Side-chain swaps in a nanobody against a CAP domain-containing protein

A tryptophan marked this site on the target, a CAP domain-containing protein, sitting in a loop just ahead of a strand and close to a helix. All complexes were modelled, and the binding outcomes drawn from them were predictions rather than measurements.

Target sequence: MWSCKLEAAAESHSQDMAANDYFSHTGPNGAGIEQRVDNQDYVWQAVGENIAAGHTSVSAMVGGWLESPGHCRHIMNDTFTEMGMAKAEDSESRYSTYWTQTLGNPR

Starting nanobody: QVQLQESGGGLVQAGGSLRLSCAASGRTDSIRTMGWFRQAPGKEREFVAAILLSDGRTYDADSVKGRFAISRDNAKNTVYLQMNSLKPEDTAVYYCAASELFLRTGRESFFDYWGQGTQVTVSS

Co-folded model of the target and the binder:
């Protein structure tokens, strides 16, 4: 199921990665997914995150995640019942496109 | 790929204290949550406490609230369970557990890695 709150957390992270030209689950201030979803008032039991950069289509991005054991585990994990996803673009950044998928099991 | 080793168990009188340790080794960079479960003879394994390694937030079972405290030392890849005001009903094998997920729940099935357990015995 799609969650607007998880989408907003994903958008915030993708935009931050693009604007500050980094590629990591952890932002420059040390903030992670748990803070990003809390900032959206998402009440959760479990959360997880996948990120990708440089892809121009959703199918290419998902294909890359499915071939990575850690990313595939998040996608195939029955624990998560909700998700959101967002892309950000910045032509001045190293990878140009940044994608975040935020997965959740609400409380 | 992740090994968990508990230590610190033993025999203690009611009202006493113990501190359990759990050291993680192997591919620990993917671990997000660590915690403790316990299993008394003839009972189901139950959640005790967990901690998010990123920011140190904790989540405790009601049965141990105010008596047990979980903490972490990320430099040593180790979590601790400080157990105070111990009661005979706290007698159990205590298991360290870890997950690659950020968790605020005691659901056993969400934890991927488990230690072999350490015995805690509280005498009356």
């Amino acid at each position: 199921m799609w969650s607007c709150k998880l989408e907003a957390a994903a958008e915030s992270h993708s935009q931050d990665m693009a604007a500050n030209d980094y590629f990591s689950h952890t932002g420059p201030n040390g903030a992670g997914i748990e803070q990003r979803v809390d900032n959206q008032d998402y009440v959760w039991q479990a959360v997880g995150e996948n990120i990708a950069a440089g892809h121009t289509s959703v199918s290419a991005m998902v294909g890359g995640w499915l071939e990575s054991p850690g990313h595939c585990r998040h996608i195939m994990n029955d624990t998560f019942t909700e998700m959101g996803m967002a892309k950000a673009e910045d032509s001045e950044s190293r990878y140009s496109t940044y994608w975040t998928q935020t997965l959740g099991n609400p409380r | 790929q992740v090994q968990l080793q508990e230590s610190g168990g033993g025999l203690v009188q009611a009202g006493g204290s113990l501190r359990l340790s759990c050291a993680a080794s192997g591919r620990t960079d993917s671990i997000r949550t660590m915690g403790w479960f316990r299993q008394a003879p003839g009972k189901e394994r139950e959640f005790v406490a967990a901690i998010l390694l990123s920011d140190g937030r904790t989540y405790d079972a009601d049965s141990v609230k105010g008596r047990f405290a979980i903490s972490r030392d990320n430099a040593k890849n180790t979590v601790y369970l400080q157990m105070n005001s111990l009661k005979p009903e706290d007698t159990a094998v205590y298991y360290c557990a870890a997950s690659e997920l950020f968790l605020r729940t005691g659901r056993e099935s969400f934890f991927d890695y488990w230690g072999q357990g350490t015995q805690v015995t509280v005498s009356s």

Numbering ran sequentially along each chain, without an antibody scheme. The binder's CDR3 lay along the target's Gln45–Val47 strand beside that tryptophan, Trp44, while CDR2 faced the helix bearing Glu34 and Asp38. Every swap was in the binder, and each round was compared with the parent, the best design so far.

Round 1. For the E100Y+T105Q variant, predicted binding deteriorated sharply. In the parent's CDR3, Glu100 formed a salt bridge with target Arg73, and Thr105 lay against target Gln45 and hydrogen-bonded to it. Both replacements were larger and may have fitted poorly, but the variant had no reliable pose to inspect.

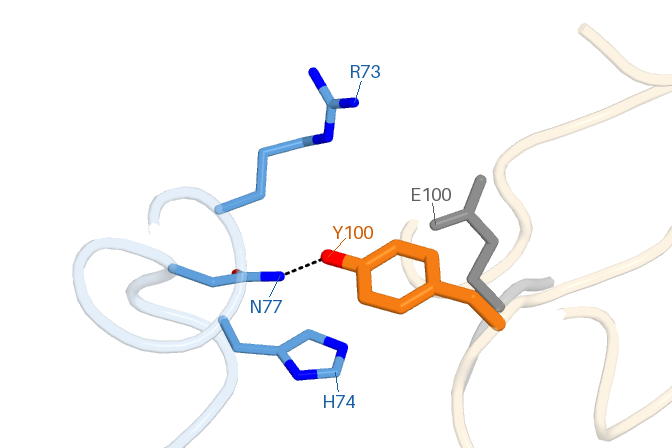
E100Y near target Arg73, His74 and Asn77, with the old side chain gray, the new one orange and target residues blue. These views use one predicted model apiece and draw its polar contacts as dashes; only those that persist from model to model count as bonds in the text.

Round 2. As for E100Y+R104I, the binder ended up binding worse in the model. Binder Arg104 had rested on target Trp44 and made a backbone hydrogen bond with Gln45, though its charge sat close to target Arg107. Isoleucine removed that repulsion but offered no polar group. Placement was uncertain, and Tyr100 could equally have been responsible.

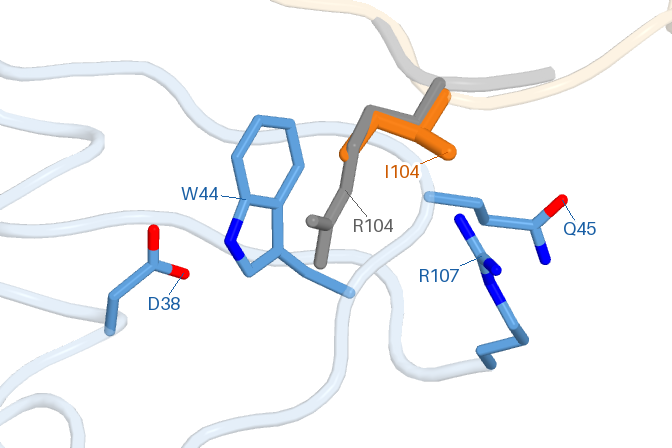
R104I beside target Trp44, Gln45 and Arg107.

Round 3. R104V+T105H+R107Y probably impaired binding severely, according to the prediction. The binder's own Arg107 had only grazed target Gln45, whereas its residues 104 and 105 held the start of the strand. Changing those neighbors together may have unsettled the loop, for which no clear position emerged.

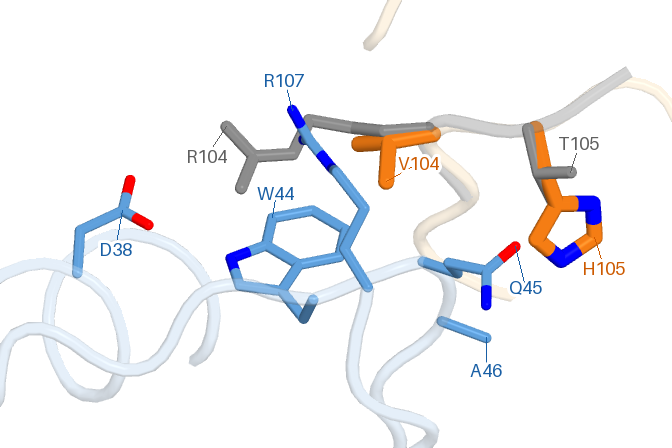
R104V and T105H beside target Trp44, Gln45 and Ala46.

Round 4. Computed against the parent, L103I+F110R came out negative for binding. In CDR3, Leu103 had covered target Ala46 and Phe110 had leaned on target Thr79. Isoleucine branches closer to the backbone and arginine brings charge, so either might have spoiled these small nonpolar contacts. The pose was unresolved.

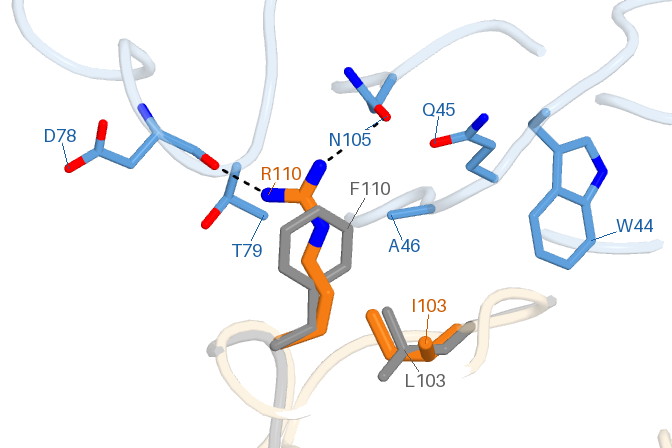
F110R and L103I near target Ala46 and Thr79.

Round 5. Looking at D55K+T105R, the predicted verdict was unfavorable. Asp55 in CDR2 sat near target Glu34, so lysine looked electrostatically sensible, yet no dependable complex resulted. Arginine in place of Thr105 could have crowded target Gln45 or repelled target Arg107, hiding any benefit.

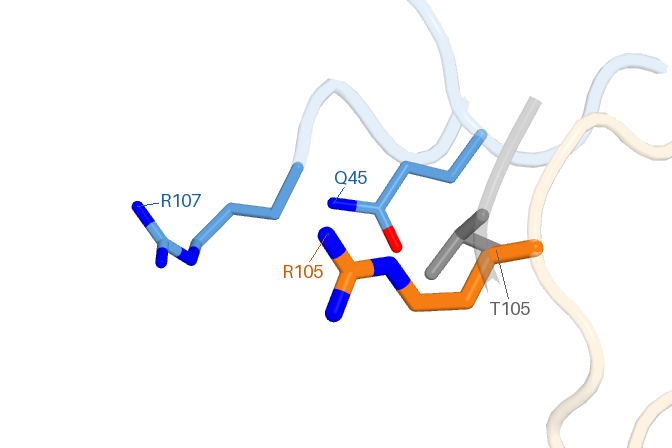
T105R near target Gln45 and Arg107.

Round 6. Taken as a pair, S54N+R104T appeared to favor modelled binding strongly, and the variant became the parent. Asn54 kept serine's hydrogen bond to target Glu34 and added packing against it. Thr104 retained the Trp44 contact and the backbone bond to Gln45, and its small polar side chain came with new hydrogen bonds to the target's Trp44 backbone and Arg107. Trading repulsion for a hydrogen bond plausibly helped, although neither swap was isolated. Binder Leu52 and Asp55 also gained packing on target Trp44 and Glu34, respectively.

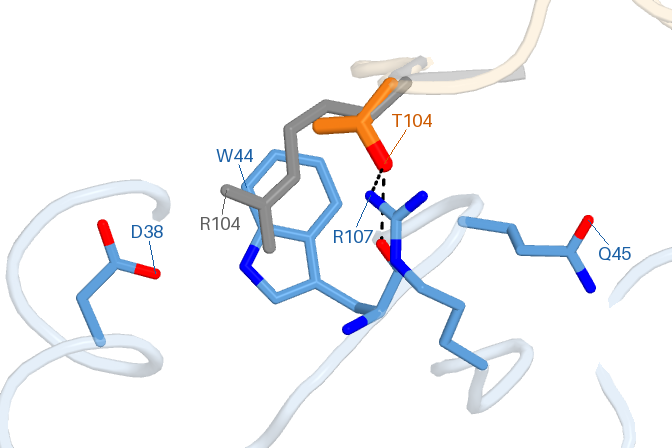
R104T among target Trp44, Gln45 and Arg107.

Round 7. For the F102L+T105Q variant, expected binding fell steeply. Binder Phe102 had nestled among target Ile33, Glu34, Trp44 and Val47, with its backbone bonded to Val47. Leucine may have fitted that pocket poorly, or glutamine may have disturbed the neighboring Gln45 contact. No convincing pose distinguished the two.

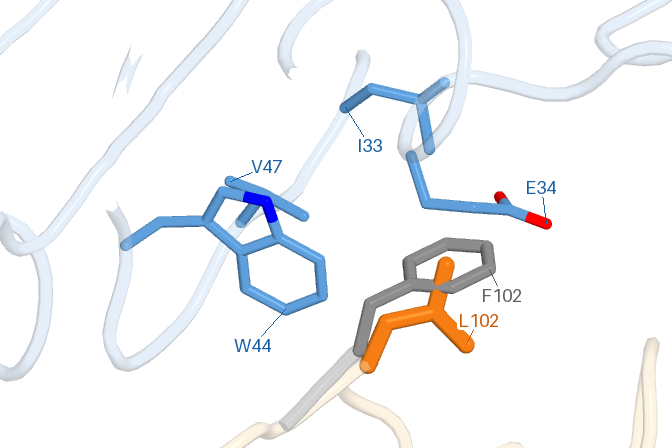
F102L among target Ile33, Glu34, Trp44 and Val47.

Round 8. As for F102L+L103I+T105Y, the binder ended up with much weaker predicted binding. The swaps altered the side chains facing the target's Trp44 pocket, Ala46 and Gln45 all at once. The model could not settle on a complex, suggesting that keeping this stretch hydrophobic was not enough.

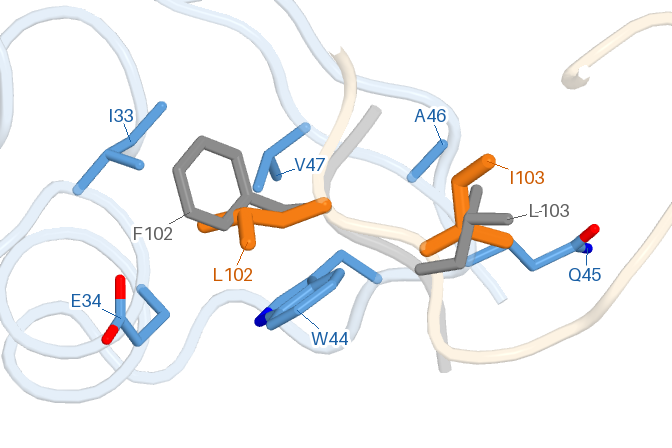
F102L and L103I along target Trp44 through Val47.

Round 9. N54S+D55S+T104P probably impaired binding greatly, as computed. Binder Asn54 and Asp55 had both packed and hydrogen-bonded against target Glu34, and Thr104 had bonded to target Trp44, Gln45 and Arg107. Proline lacks both a hydroxyl and a backbone NH, so it could hardly have preserved that network, though the variant's placement remained doubtful.

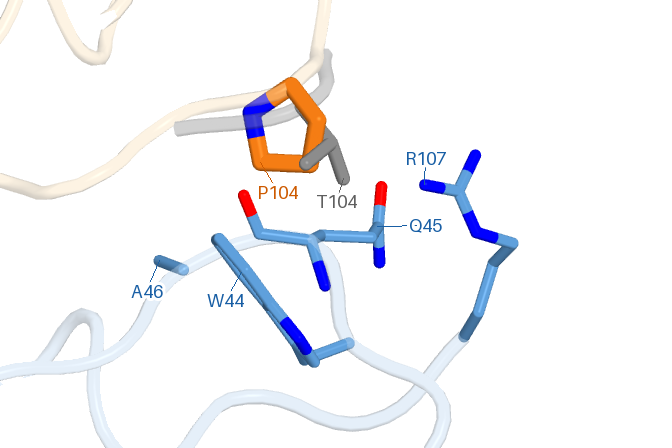
T104P, laid onto the parent's pose, near target Trp44, Gln45 and Arg107.

Round 10. Computed against the parent, L101I+F102Y+E108P was positive for binding, and all three swaps were carried forward. Ile101 stayed on target Phe80 but gave up leucine's contact with Thr79. Tyr102 kept phenylalanine's pocket contacts and backbone bond, while binder position 108 made no lasting contact before or after. Binder Asn54 gained a hydrogen bond to the target's Gly30 backbone. Proline may have stiffened CDR3, but the contacts did not clearly explain the gain.

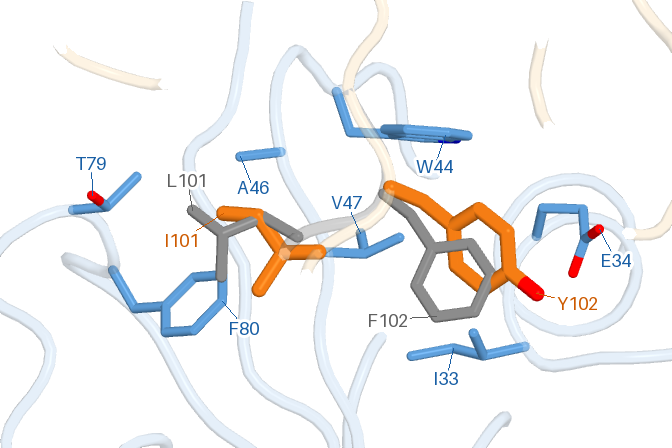
F102Y and L101I near target Trp44, Val47 and Phe80.

Round 11. Looking at T105D+F110Y, the computed verdict was strongly unfavorable. Binder Thr105 had lain against target Gln45 and Phe110 against target Thr79. Both swaps added polarity, perhaps making those contacts costlier to bury, and no trustworthy pose was obtained.

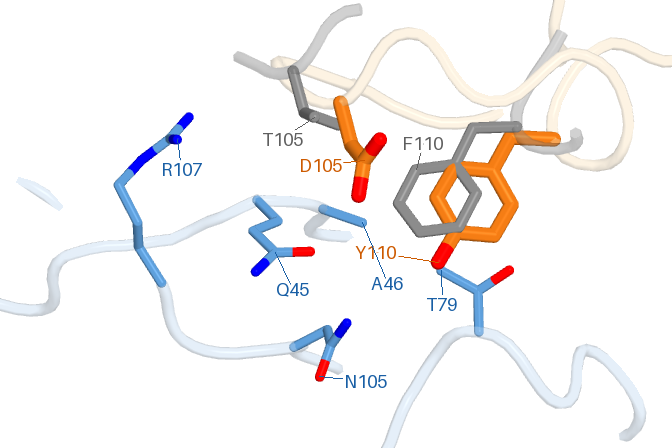
F110Y and T105D near target Gln45, Ala46 and Thr79.

Round 12. Taken together, N54K+E100R+L103R appeared to disfavor predicted binding heavily. The swaps put positive charges where the binder had hydrogen-bonded to target Gly30 and Glu34, paired with Arg73, and covered Ala46. Repulsion between binder Arg100 and target Arg73 was one plausible cause, though the arrangement could not be established.

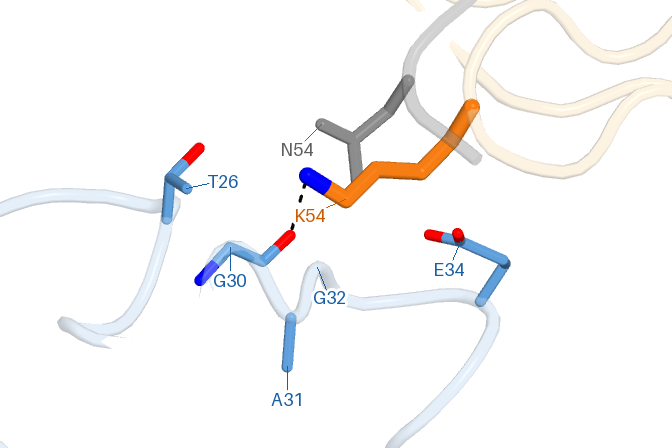
N54K near target Gly30 and Glu34.

Round 13. For the R57D+R107I+F110W variant, modelled binding deteriorated markedly. Arg57 in CDR2 had formed a salt bridge with target Asp38 and lain against Glu34, so aspartate would have faced two acids. The other swaps changed a glancing contact with target Gln45 and enlarged the ring on Thr79. Lacking a firm pose, the charge reversal remained only a suspect.

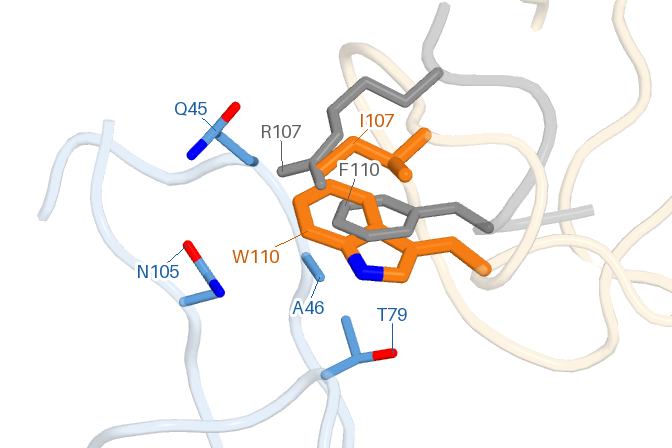
F110W and R107I near target Gln45, Ala46 and Thr79.

Round 14. As for N54H+E100W, the binder ended up binding far worse in the prediction. His54 reproduced asparagine's contacts with target Gly30 and Glu34. Trp100 exchanged the salt bridge for packing on target Arg73, His74 and Asn77. The large ring may have sat awkwardly against that helix, but the contacts alone did not account for so large a drop.

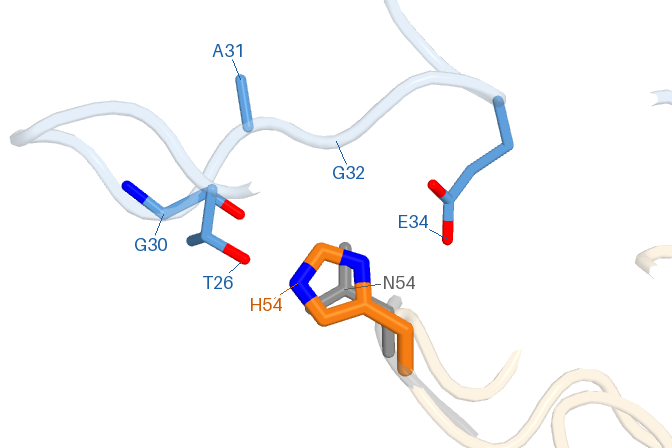
N54H near target Gly30 and Glu34.

Round 15. E100V+Y102Q probably improved binding, as modelled, and gave the next parent. Val100 surrendered the salt bridge to target Arg73 and settled on Gly70 and His71, where glycine's lack of a side chain plausibly suited a compact hydrophobic partner. Gln102 kept tyrosine's pocket contacts and backbone bond, so neither a ring here nor the salt bridge was indispensable. The gain came even though binder Asn54, Asp55 and Arg57 each lost a contact with target Glu34.

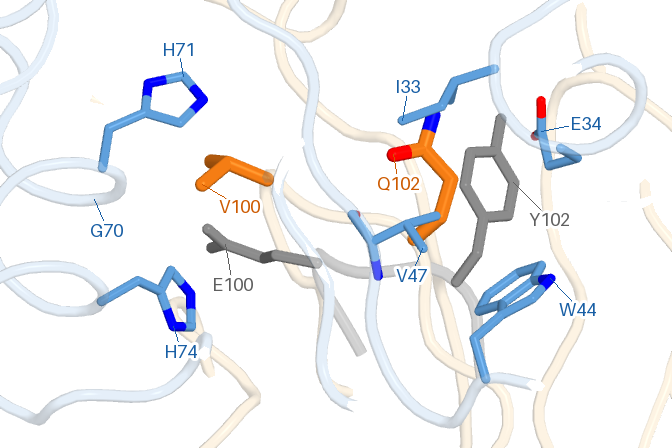
Y102Q and E100V near target Trp44, Val47, Gly70 and His71.

Round 16. Computed against the parent, S99P+L103I was strongly negative for binding. Binder Ser99 had only brushed target His74, but proline could have bent the start of CDR3. Isoleucine again replaced the leucine on target Ala46, as in two earlier setbacks, though never alone. The binding geometry was undetermined.

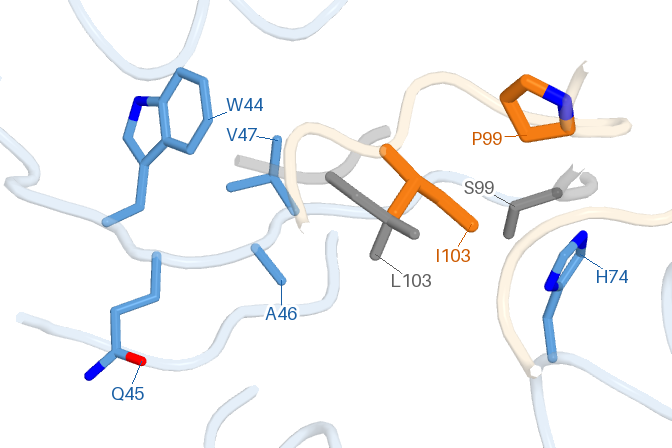
L103I and S99P near target Ala46 and His74.

Round 17. Looking at D55S+I101Y, the predicted verdict was very unfavorable. Ser55 replaced packing and repulsion at target Glu34 with a hydrogen bond, and Tyr101 met target His74 and Phe80 as isoleucine had. Elsewhere, however, binder Asn54 lost its bond to target Gly30, Val100 left Gly70, and Ser109 lost its backbone bond to Arg73. The bulkier tyrosine may have displaced the loops.

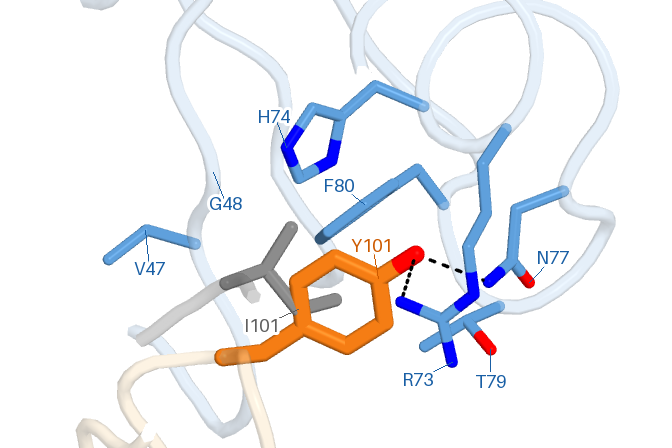
I101Y near target Arg73, His74 and Phe80.

Round 18. Taken as a pair, L52F+R57F appeared to disfavor computed binding substantially. In CDR2, Leu52 had been in only light contact with target Glu34 and Trp44, while Arg57 paired with Asp38. Phenylalanine could not supply that salt bridge, and two rings may have crowded the acidic helix. No credible pose was found.

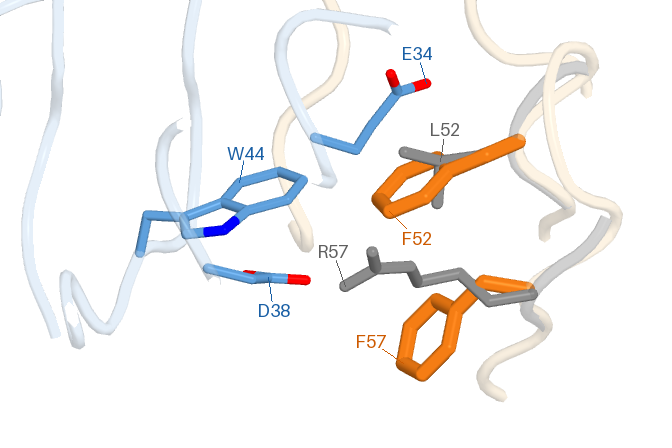
R57F and L52F, laid onto the parent's pose, near target Glu34, Asp38 and Trp44.

The best design overall came from round 15 and carried S54N+E100V+L101I+F102Q+R104T+E108P. It had a confidently modelled interface and was predicted to bind far better than the start.

Final nanobody: QVQLQESGGGLVQAGGSLRLSCAASGRTDSIRTMGWFRQAPGKEREFVAAILLNDGRTYDADSVKGRFAISRDNAKNTVYLQMNSLKPEDTAVYYCAASVIQLTTGRPSFFDYWGQGTQVTVSS

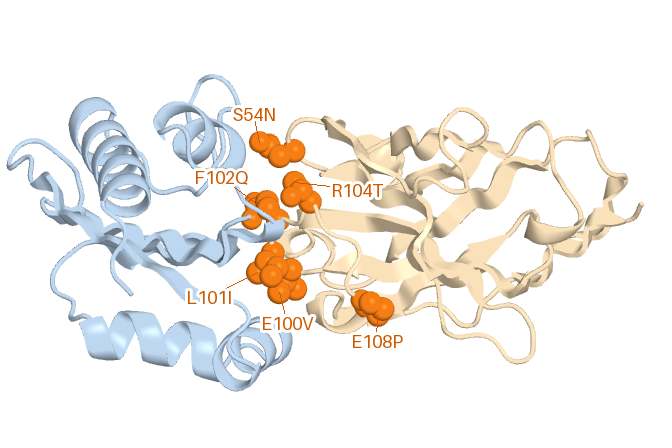
The whole final complex, with the target pale blue, the binder pale orange and side chains differing from the start as orange spheres.

The predictions favored a CDR3 whose backbone bonded to target Val47 and Gln45 through binder positions 102 and 104. Position 102 accommodated phenylalanine, tyrosine or glutamine in the Trp44 pocket, and 104 did best as a small, polar threonine reaching target Arg107. Compact hydrophobic residues were preferred at 100, on target Gly70 and His71, and at 101, on His74 and Phe80. Binder Leu103, Thr105 and Phe110 stayed on target Ala46, Gln45 and Thr79, while Asp112 supplied a salt bridge to Arg73. In CDR2, the models favored Asn54 bonding to the target's Gly30 backbone and a positive Arg57 opposite Asp38.

The changes to avoid, by these predictions, were bulky residues at binder positions 100 and 101, proline at 99 or 104, leucine at 102, and replacement of Arg57, Leu103, Thr105 or Phe110. Because every swap was made alongside others, these preferences remained inferences from combinations.